# Swapping side chains in a nanobody against ribosomal protein bL25

The target, the L25 domain-containing protein bL25 of the bacterial large ribosomal subunit, poses a mixed chemical problem. Its site combines small nonpolar side chains, charges of both signs and exposed backbone, so a binder must cover greasy surface while finding partners for the polar groups it buries. All structures and outcomes here are model predictions, untested by experiment.

Target sequence: MAESTIIKLNAKERETDKNPRQIRAQGFIPATVYGKGMDSKNVQICAHEFEMSTRNNRDAVFELNVGSEKYNVVIQELQKNYSTNQVLNIEFKLA

Starting nanobody: DVQLVESGGGLVQPGGSLRLSCAASESIFGLRYIAWYRQGPGEQRELVAVIFTTDAKYYADSVKGRFTISRDNAKNMVYLLMSNLRPEDTAVYYCNRSVDSPWGQGTQVTVSS

Predicted structure:
């Protein structure tokens, strides 16, 4: 069987009444989804789900579920606080 | 920019096999990943498989278990081995480094009895 690396993540639209620090305090990572053929979307994903899913490898195609829509994406950029090892922001680009 | 040229398509019967090739004009180590896409008649282009420089791989559900992506770094080649082909696999196949990069000519795969 062919080995395949796919990571399924649930995302929700970014809460507009909170700044990114407040979003992270609630256990989420602010993220953006973009690419040719779509408008950029601001979302947030559960930090624990992300960390558990990527503990061994971040080179993967992610299936992001945003409401009823699914996107196949790769991590284009990941910003991290190296003092705390906390993921601060993720840019997902359509694959 | 790296040029990617597809080849290896053809006419094959259901259940048959083909190996597609993606030839790069320079080292593929400079590309984080290379992907195969396909576009069937009247359909949108869809992602089929991805190979990363770390050798991590992804396959669409529709081809998982039948297709194998691989690379030969010495030859700057990426391959897509297609087995147990079905009529619904009929499409023009493209390799590319992202959906934002210019598309090549592609290679036609036709699965017909």
């Amino acid at each position: 069987m062919a080995e395949s690396t796919i990571i399924k993540l649930n995302a929700k639209e970014r809460e507009t009444d909170k700044n990114p620090r407040q979003i992270r305090a609630q256990g989420f990572i602010p993220a953006t989804v973009y690419g040719k053929g779509m408008d950029s979307k601001n979302v947030q994903i559960c930090a624990h789900e992300f960390e558990m899913s990527t503990r061994n490898n971040r080179d993967a195609v992610f299936e992001l579920n945003v409401g009823s829509e699914k996107y196949n994406v790769v991590i284009q950029e990941l910003q991290k606080n190296y003092s705390t090892n906390q993921v601060l922001n993720i840019e997902f680009k359509l694959a | 920019d790296v040029q990617l040229v597809e080849s290896g398509g053809g006419l094959v019967q259901p259940g048959g096999s083909l190996r597609l090739s993606c030839a790069a004009s320079e080292s593929i180590f400079g590309l984080r990943y290379i992907a195969w896409y396909r576009q069937g008649p009247g359909e949108q282009r869809e992602l089929v498989a991805v190979i990363f420089t770390t050798d991590a791989k992804y396959y669409a559900d529709s081809v998982k278990g039948r297709f194998t992506i691989s690379r030969d770094n010495a030859k700057n080649m990426v391959y897509l081995l297609m087995s147990n082909l079905r009529p619904e696999d009929t499409a023009v196949y493209y390799c590319n480094r992202s959906v934002d990069s210019p598309w090549g000519q592609g290679t036609q795969v036709t699965v017909s009895s």

Numbering is sequential along each chain and follows no antibody scheme. Swaps are always in the binder, and each mutant is built on, and compared with, the best design so far.

At the start, the binder's CDR1 pairs R32 with target D59 and rests Y33 against target V74. CDR2 covers target residues 59 to 61 and runs alongside the target's N-terminal strand, while CDR3 reaches target K36, K93 and L94.

## 1. Positions 52 and 98

With F to H at position 52 and S to Q at position 98, computed binding goes down. Binder F52 covers target D59, A60, V61 and V74, whereas S98 only grazes target K93. The mutant cannot be placed reliably, so its contacts are unknown, but histidine may be too small and polar for this largely nonpolar patch.

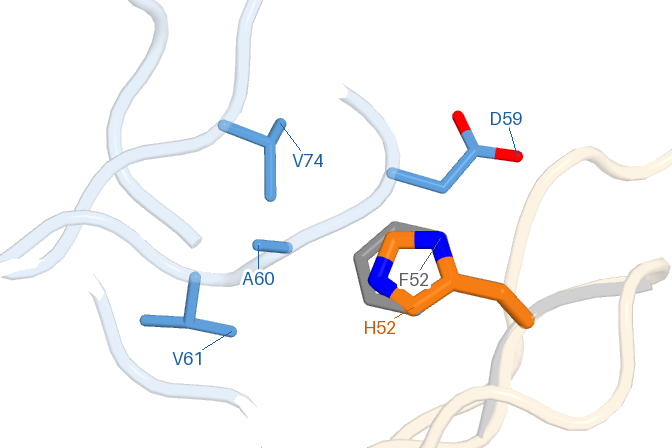
F to H at position 52, overlaid on the earlier pose near target D59, A60, V61 and V74, with the old side chain gray, the new one orange and target residues blue. The close-ups each come from a single predicted structure, whose polar contacts are dashed; the text counts only contacts that most of the models share.

## 2. Positions 32 and 33

R to Q at position 32 and Y to A at position 33 lower computed binding, leaving the binding mode uncertain. Glutamine cannot reproduce the arginine's salt bridge to target D59, and alanine lacks the ring that meets target V74. Either loss could be responsible.

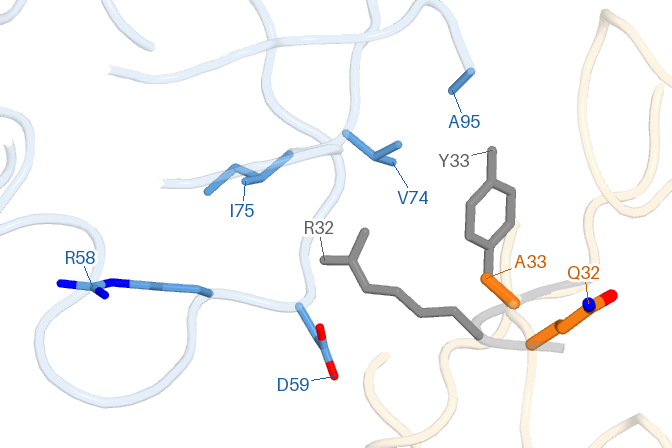
R to Q at position 32 and Y to A at position 33, overlaid on the earlier pose near target D59, V74 and I75.

## 3. Positions 32 and 52

Computed binding falls with R to M at position 32 and F to G at position 52. No dependable pose emerges. Methionine can neither pair with target D59 nor replace the arginine's hydrogen bond to the target I75 backbone, and glycine would leave the patch beneath binder F52 uncovered.

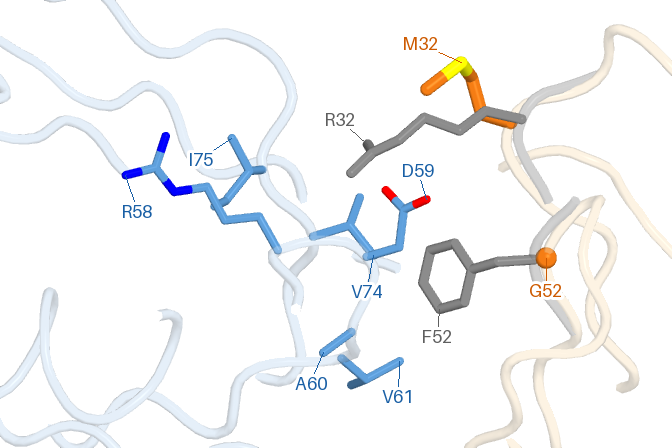
R to M at position 32 and F to G at position 52, overlaid on the earlier pose near target D59, V61, V74 and I75.

## 4. Positions 52 and 56

For F to L at position 52 with A to G at position 56, computed binding again goes down, and placement is uncertain. Binder A56 only brushes target T5, N57 and D59. Leucine keeps position 52 hydrophobic, so a broad ring may matter there, although glycine could also loosen the loop.

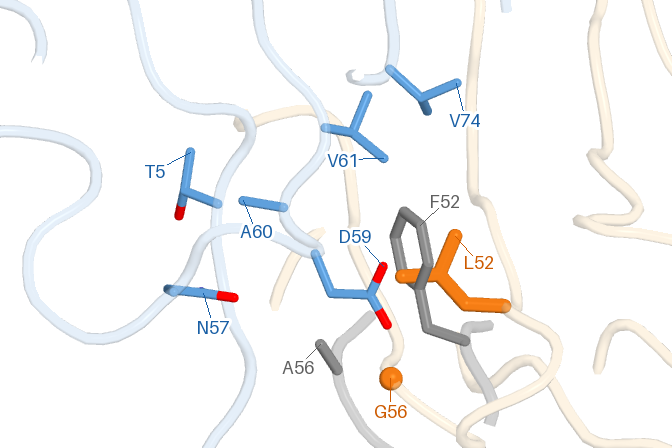
F to L at position 52 and A to G at position 56, near target T5, D59, A60, V61 and V74.

## 5. Positions 34 and 54

I to V at position 34 and T to S at position 54 raise computed binding. Neither residue at 34 holds a steady target contact, and serine keeps the threonine's hydrogen bond to target D59. Binder A56 now rests against target D59, and binder D100 against target K36. The smaller side chains may let the loops settle closer, an indirect effect at most. Both swaps are carried forward.

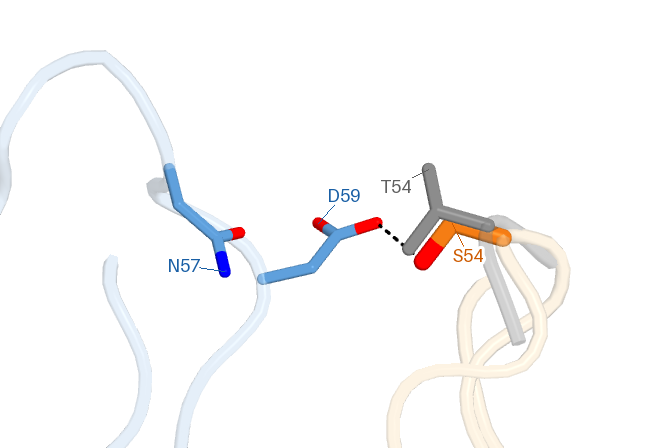
T to S at position 54, beside target N57 and D59.

## 6. Positions 98 and 100

With S to K at position 98 and D to K at position 100, computed binding drops sharply and the pose becomes unreliable. Binder D100 forms a salt bridge with target K93 and hydrogen-bonds to the target K36 backbone. Lysines brought toward these target lysines probably turn attraction into repulsion.

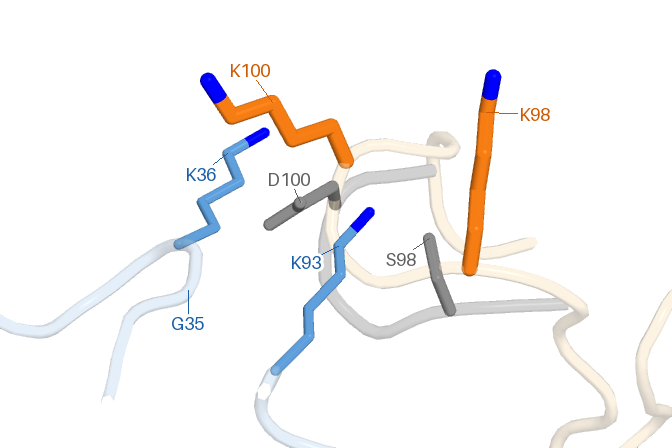
S to K at position 98 and D to K at position 100, overlaid on the earlier pose near target K36 and K93.

## 7. Positions 32 and 52

R to K at position 32 and F to G at position 52 send computed binding far down, with no trustworthy placement. Lysine keeps the charge that faces target D59, but the ring against target A60 and V74 disappears, so this mutant cannot show whether lysine alone is tolerated.

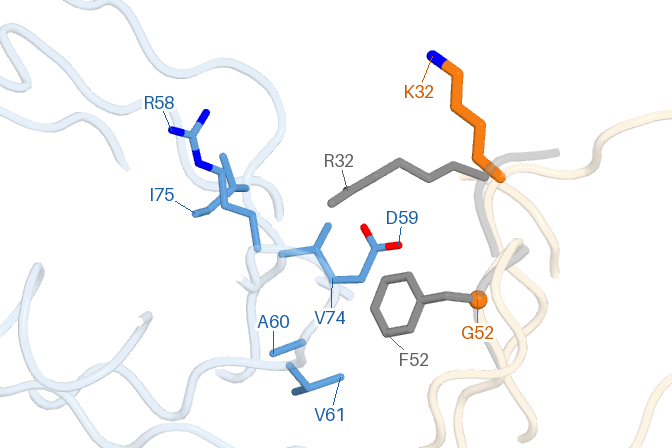
R to K at position 32 and F to G at position 52, overlaid on the earlier pose near target D59, A60, V74 and I75.

## 8. Positions 58 and 99

Computed binding goes down steeply with Y to E at position 58 and V to I at position 99. The binder's tyrosine lies against target I6 and V61, and its valine against target L94. The new pose is unresolved, but a carboxylate may be costly to bury on nonpolar surface, and isoleucine could crowd its neighbors.

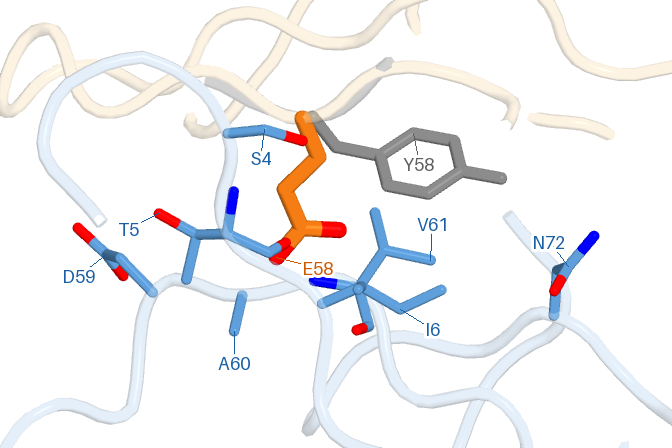
Y to E at position 58, overlaid on the earlier pose near target I6, A60 and V61.

## 9. Positions 52 and 98

F to Q at position 52 plus S to A at position 98 brings a large fall in computed binding and no settled pose. Binder S98 makes only glancing contact with target K93, so the likelier cause is a flexible amide replacing the ring over target A60 and V74.

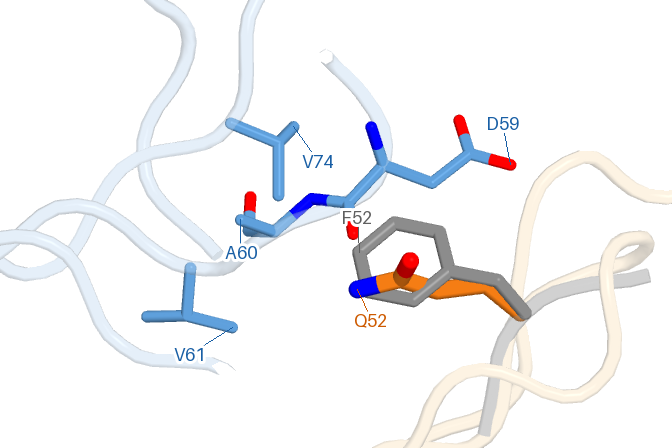
F to Q at position 52, overlaid on the earlier pose near target D59, A60, V61 and V74.

## 10. Positions 56 and 58

With A to S at position 56 and Y to Q at position 58, computed binding goes up greatly. Where alanine simply touches target D59, serine hydrogen-bonds to that residue's backbone and to target N57. Glutamine gives up the tyrosine's contact with target I6, but lies against target A60 and V61 and hydrogen-bonds to the V61 backbone. Unlike glutamate, its neutral amide can donate such a bond.

Nearby, binder Y59 now pairs backbone to backbone with target S4 and I6, and binder D61 gains a salt bridge to target K8. Closer strand pairing plausibly contributes, though the swaps' shares cannot be separated. Both are kept.

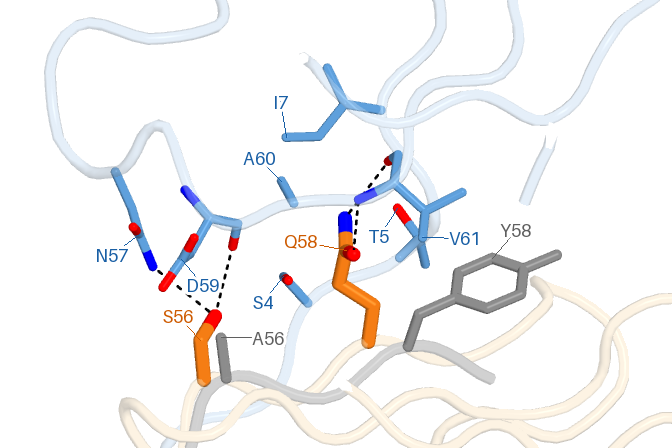
A to S at position 56 and Y to Q at position 58, near target N57, D59, A60 and V61.

## 11. Positions 52 and 55

Computed binding rises with F to W at position 52 and D to G at position 55. Tryptophan retains the contacts with target D59, A60 and V74 but not V61. Glycine skims target A2, whereas the aspartate has no lasting contact. These contacts do not explain the gain, although a broader ring or a more easily formed turn might. Both swaps stay.

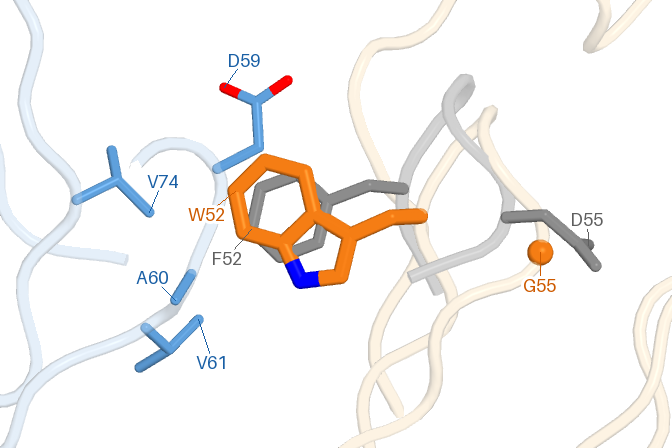
F to W at position 52 and D to G at position 55, with target D59, A60, V61 and V74.

## 12. Positions 58 and 100

Q to P at position 58 and D to L at position 100 cut computed binding heavily. Proline still touches target V61 but loses the hydrogen bond to its backbone. Leucine meets target G35 and K36 without the aspartate's polar bonds, and binder R32 also loses its salt bridge. New hydrogen bonds from binder W52 and S54 to target D59, and from binder K64 to target T5, apparently do not compensate.

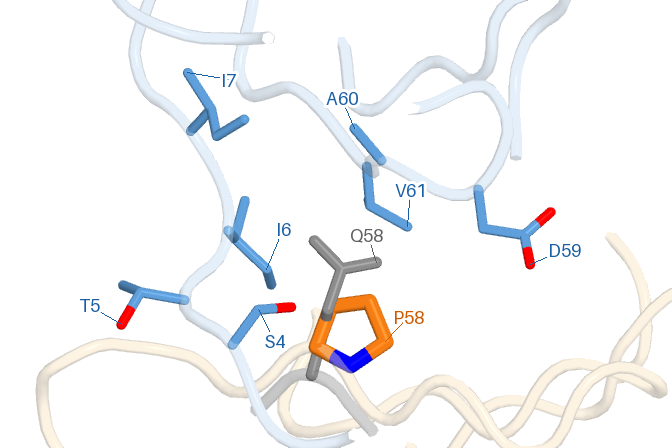
Q to P at position 58, near target T5, I6, A60 and V61.

## 13. Positions 33 and 57

Following Y to L at position 33 and K to H at position 57, computed binding is much lower. Leucine hardly reaches target V74. The lysine lies along target E3 and pairs through its backbone with target A2 and S4, while histidine only grazes S4. Binder D100 also loses some contact with target K36 and K93, suggesting a wider loosening.

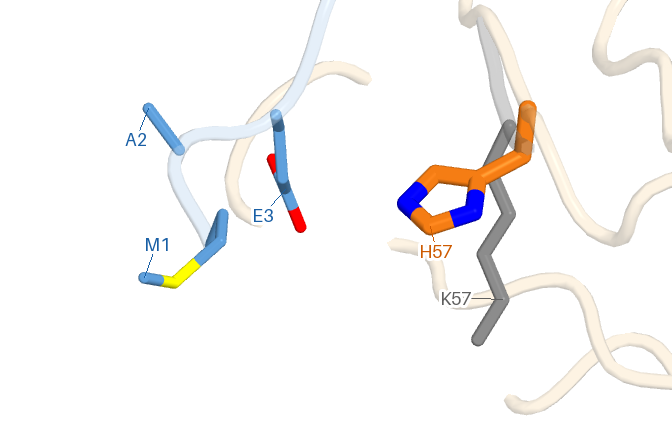
K to H at position 57, beside target M1, A2 and E3.

## 14. Positions 33 and 100

Y to N at position 33 with D to Y at position 100 takes computed binding far down, leaving the pose in doubt. Asparagine is probably too short and polar to cover target V74, and tyrosine has no charge to offer target K93.

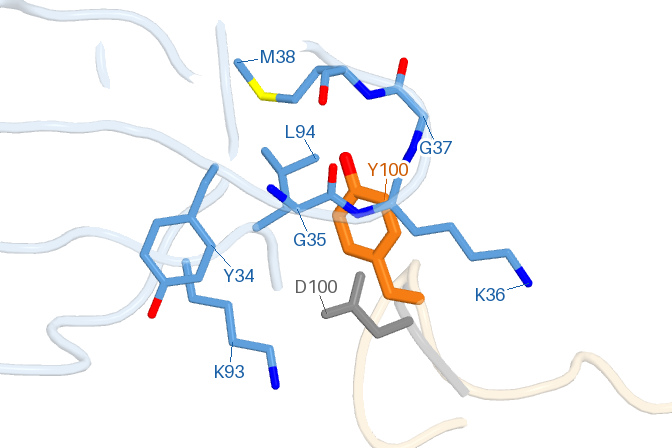
D to Y at position 100, overlaid on the earlier pose near target G35, K36 and K93.

## 15. Positions 57 and 100

A large drop in computed binding follows K to Y at position 57 and D to I at position 100. Tyrosine only brushes target E3 and S4, without the lysine's backbone pairing. Isoleucine touches target G35 but loses the bonds to target K36 and K93. A new hydrogen bond from binder Q58 to the target T5 backbone seems insufficient to offset these losses.

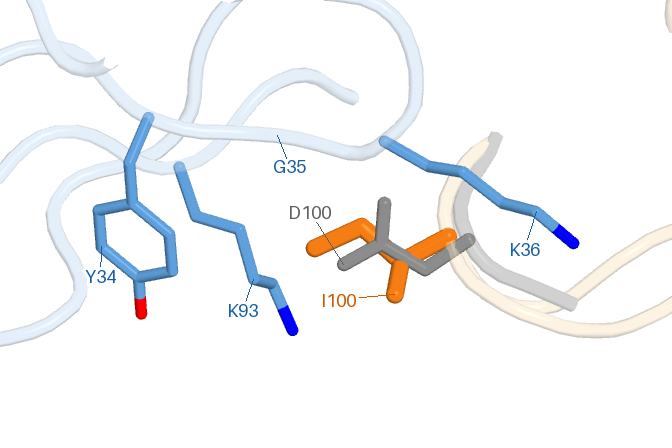
D to I at position 100, near target G35, K36 and K93.

## 16. Positions 33 and 99

With Y to A at position 33 and V to L at position 99, computed binding goes down markedly, and no reliable complex is predicted. Alanine again removes the ring from target V74, while leucine may fit less well than valine against target L94 and A95.

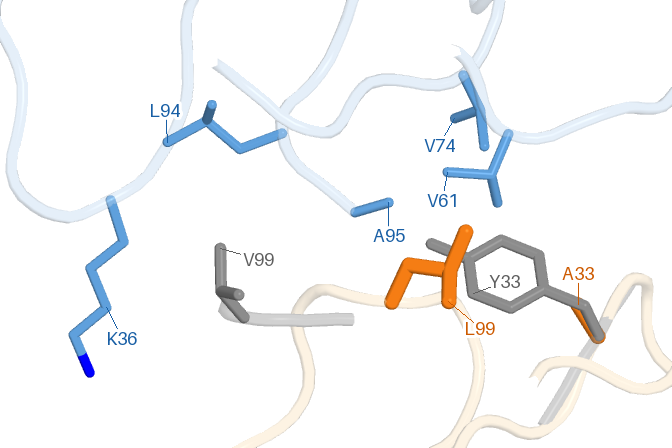
Y to A at position 33 and V to L at position 99, overlaid on the earlier pose near target V74, L94 and A95.

## 17. Positions 59 and 98

Y to N at position 59 and S to F at position 98 greatly reduce computed binding. Asparagine hydrogen-bonds to target E3 and keeps the backbone pairing with target S4, but loses that with target I6. Phenylalanine, like serine, makes only marginal contact, and binder D100 loses its hydrogen bond to target K36, perhaps because the ring displaces CDR3.

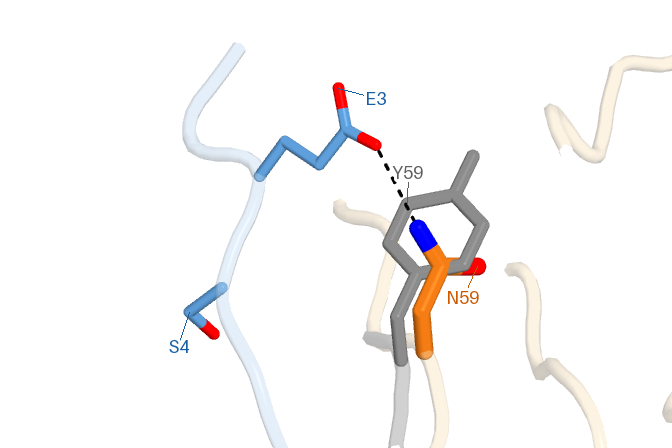
Y to N at position 59, beside target E3 and S4.

## 18. Positions 58 and 59

Computed binding falls a long way with Q to W at position 58 and Y to N at position 59. The pose is uncertain. Tryptophan may be too bulky to bond to the target V61 backbone as glutamine does, and asparagine may again weaken the strand pairing.

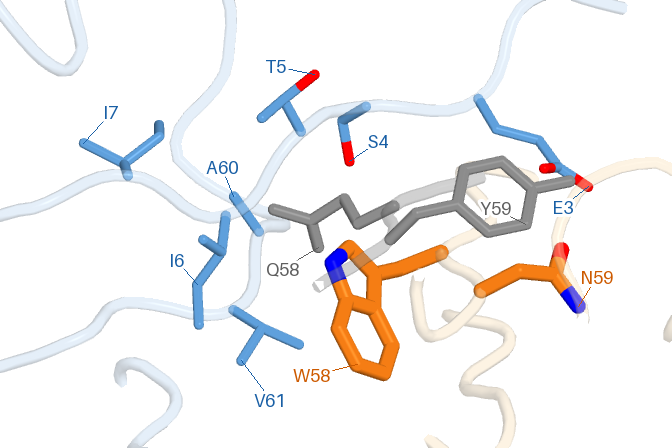
Q to W at position 58 and Y to N at position 59, near target E3, S4, I6 and V61.

## What the target wants from a binder

The best design overall is mutant 11, with a confidently predicted interface and computed binding far above the start. It carries binder V34, W52, S54, G55, S56 and Q58.

Final sequence: DVQLVESGGGLVQPGGSLRLSCAASESIFGLRYVAWYRQGPGEQRELVAVIWTSGSKQYADSVKGRFTISRDNAKNMVYLLMSNLRPEDTAVYYCNRSVDSPWGQGTQVTVSS

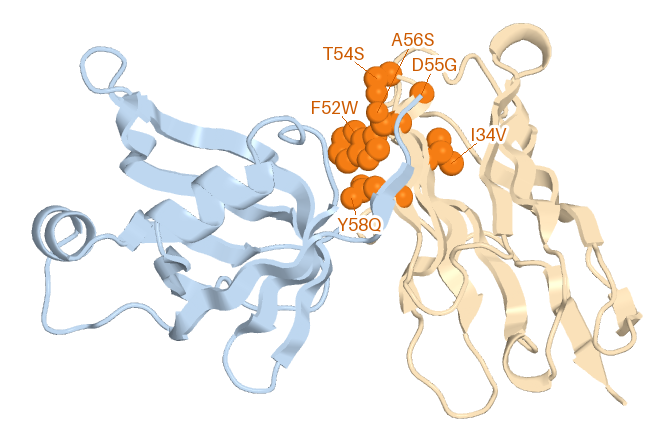
The final complex, with the target pale blue, the binder pale orange and side chains that differ from the start as orange spheres.

Because every mutant combines two swaps, preferences at single positions remain inferences. At the center, the predictions favor a large aromatic side chain at binder position 52, over target A60 and V74, with binder Y33 also covering V74. Binder position 58 suits a neutral amide that lies against target V61 and bonds to its backbone. On either side, binder K57 and Y59 maintain backbone pairing with the target's N-terminal strand.

Around this center, the predictions favor complementary charges: binder R32 for target D59, binder D61 for target K8 and binder D100 for target K93. Small residues at binder positions 54 to 56 and valine at 99 complete the favored design, although S54 and S56 hold no steady contacts in the final model. The swaps to avoid are those that shrink the rings at binder positions 33, 52 or 59, remove the charges at 32 or 100, replace K57, or put an acid, proline or tryptophan at 58.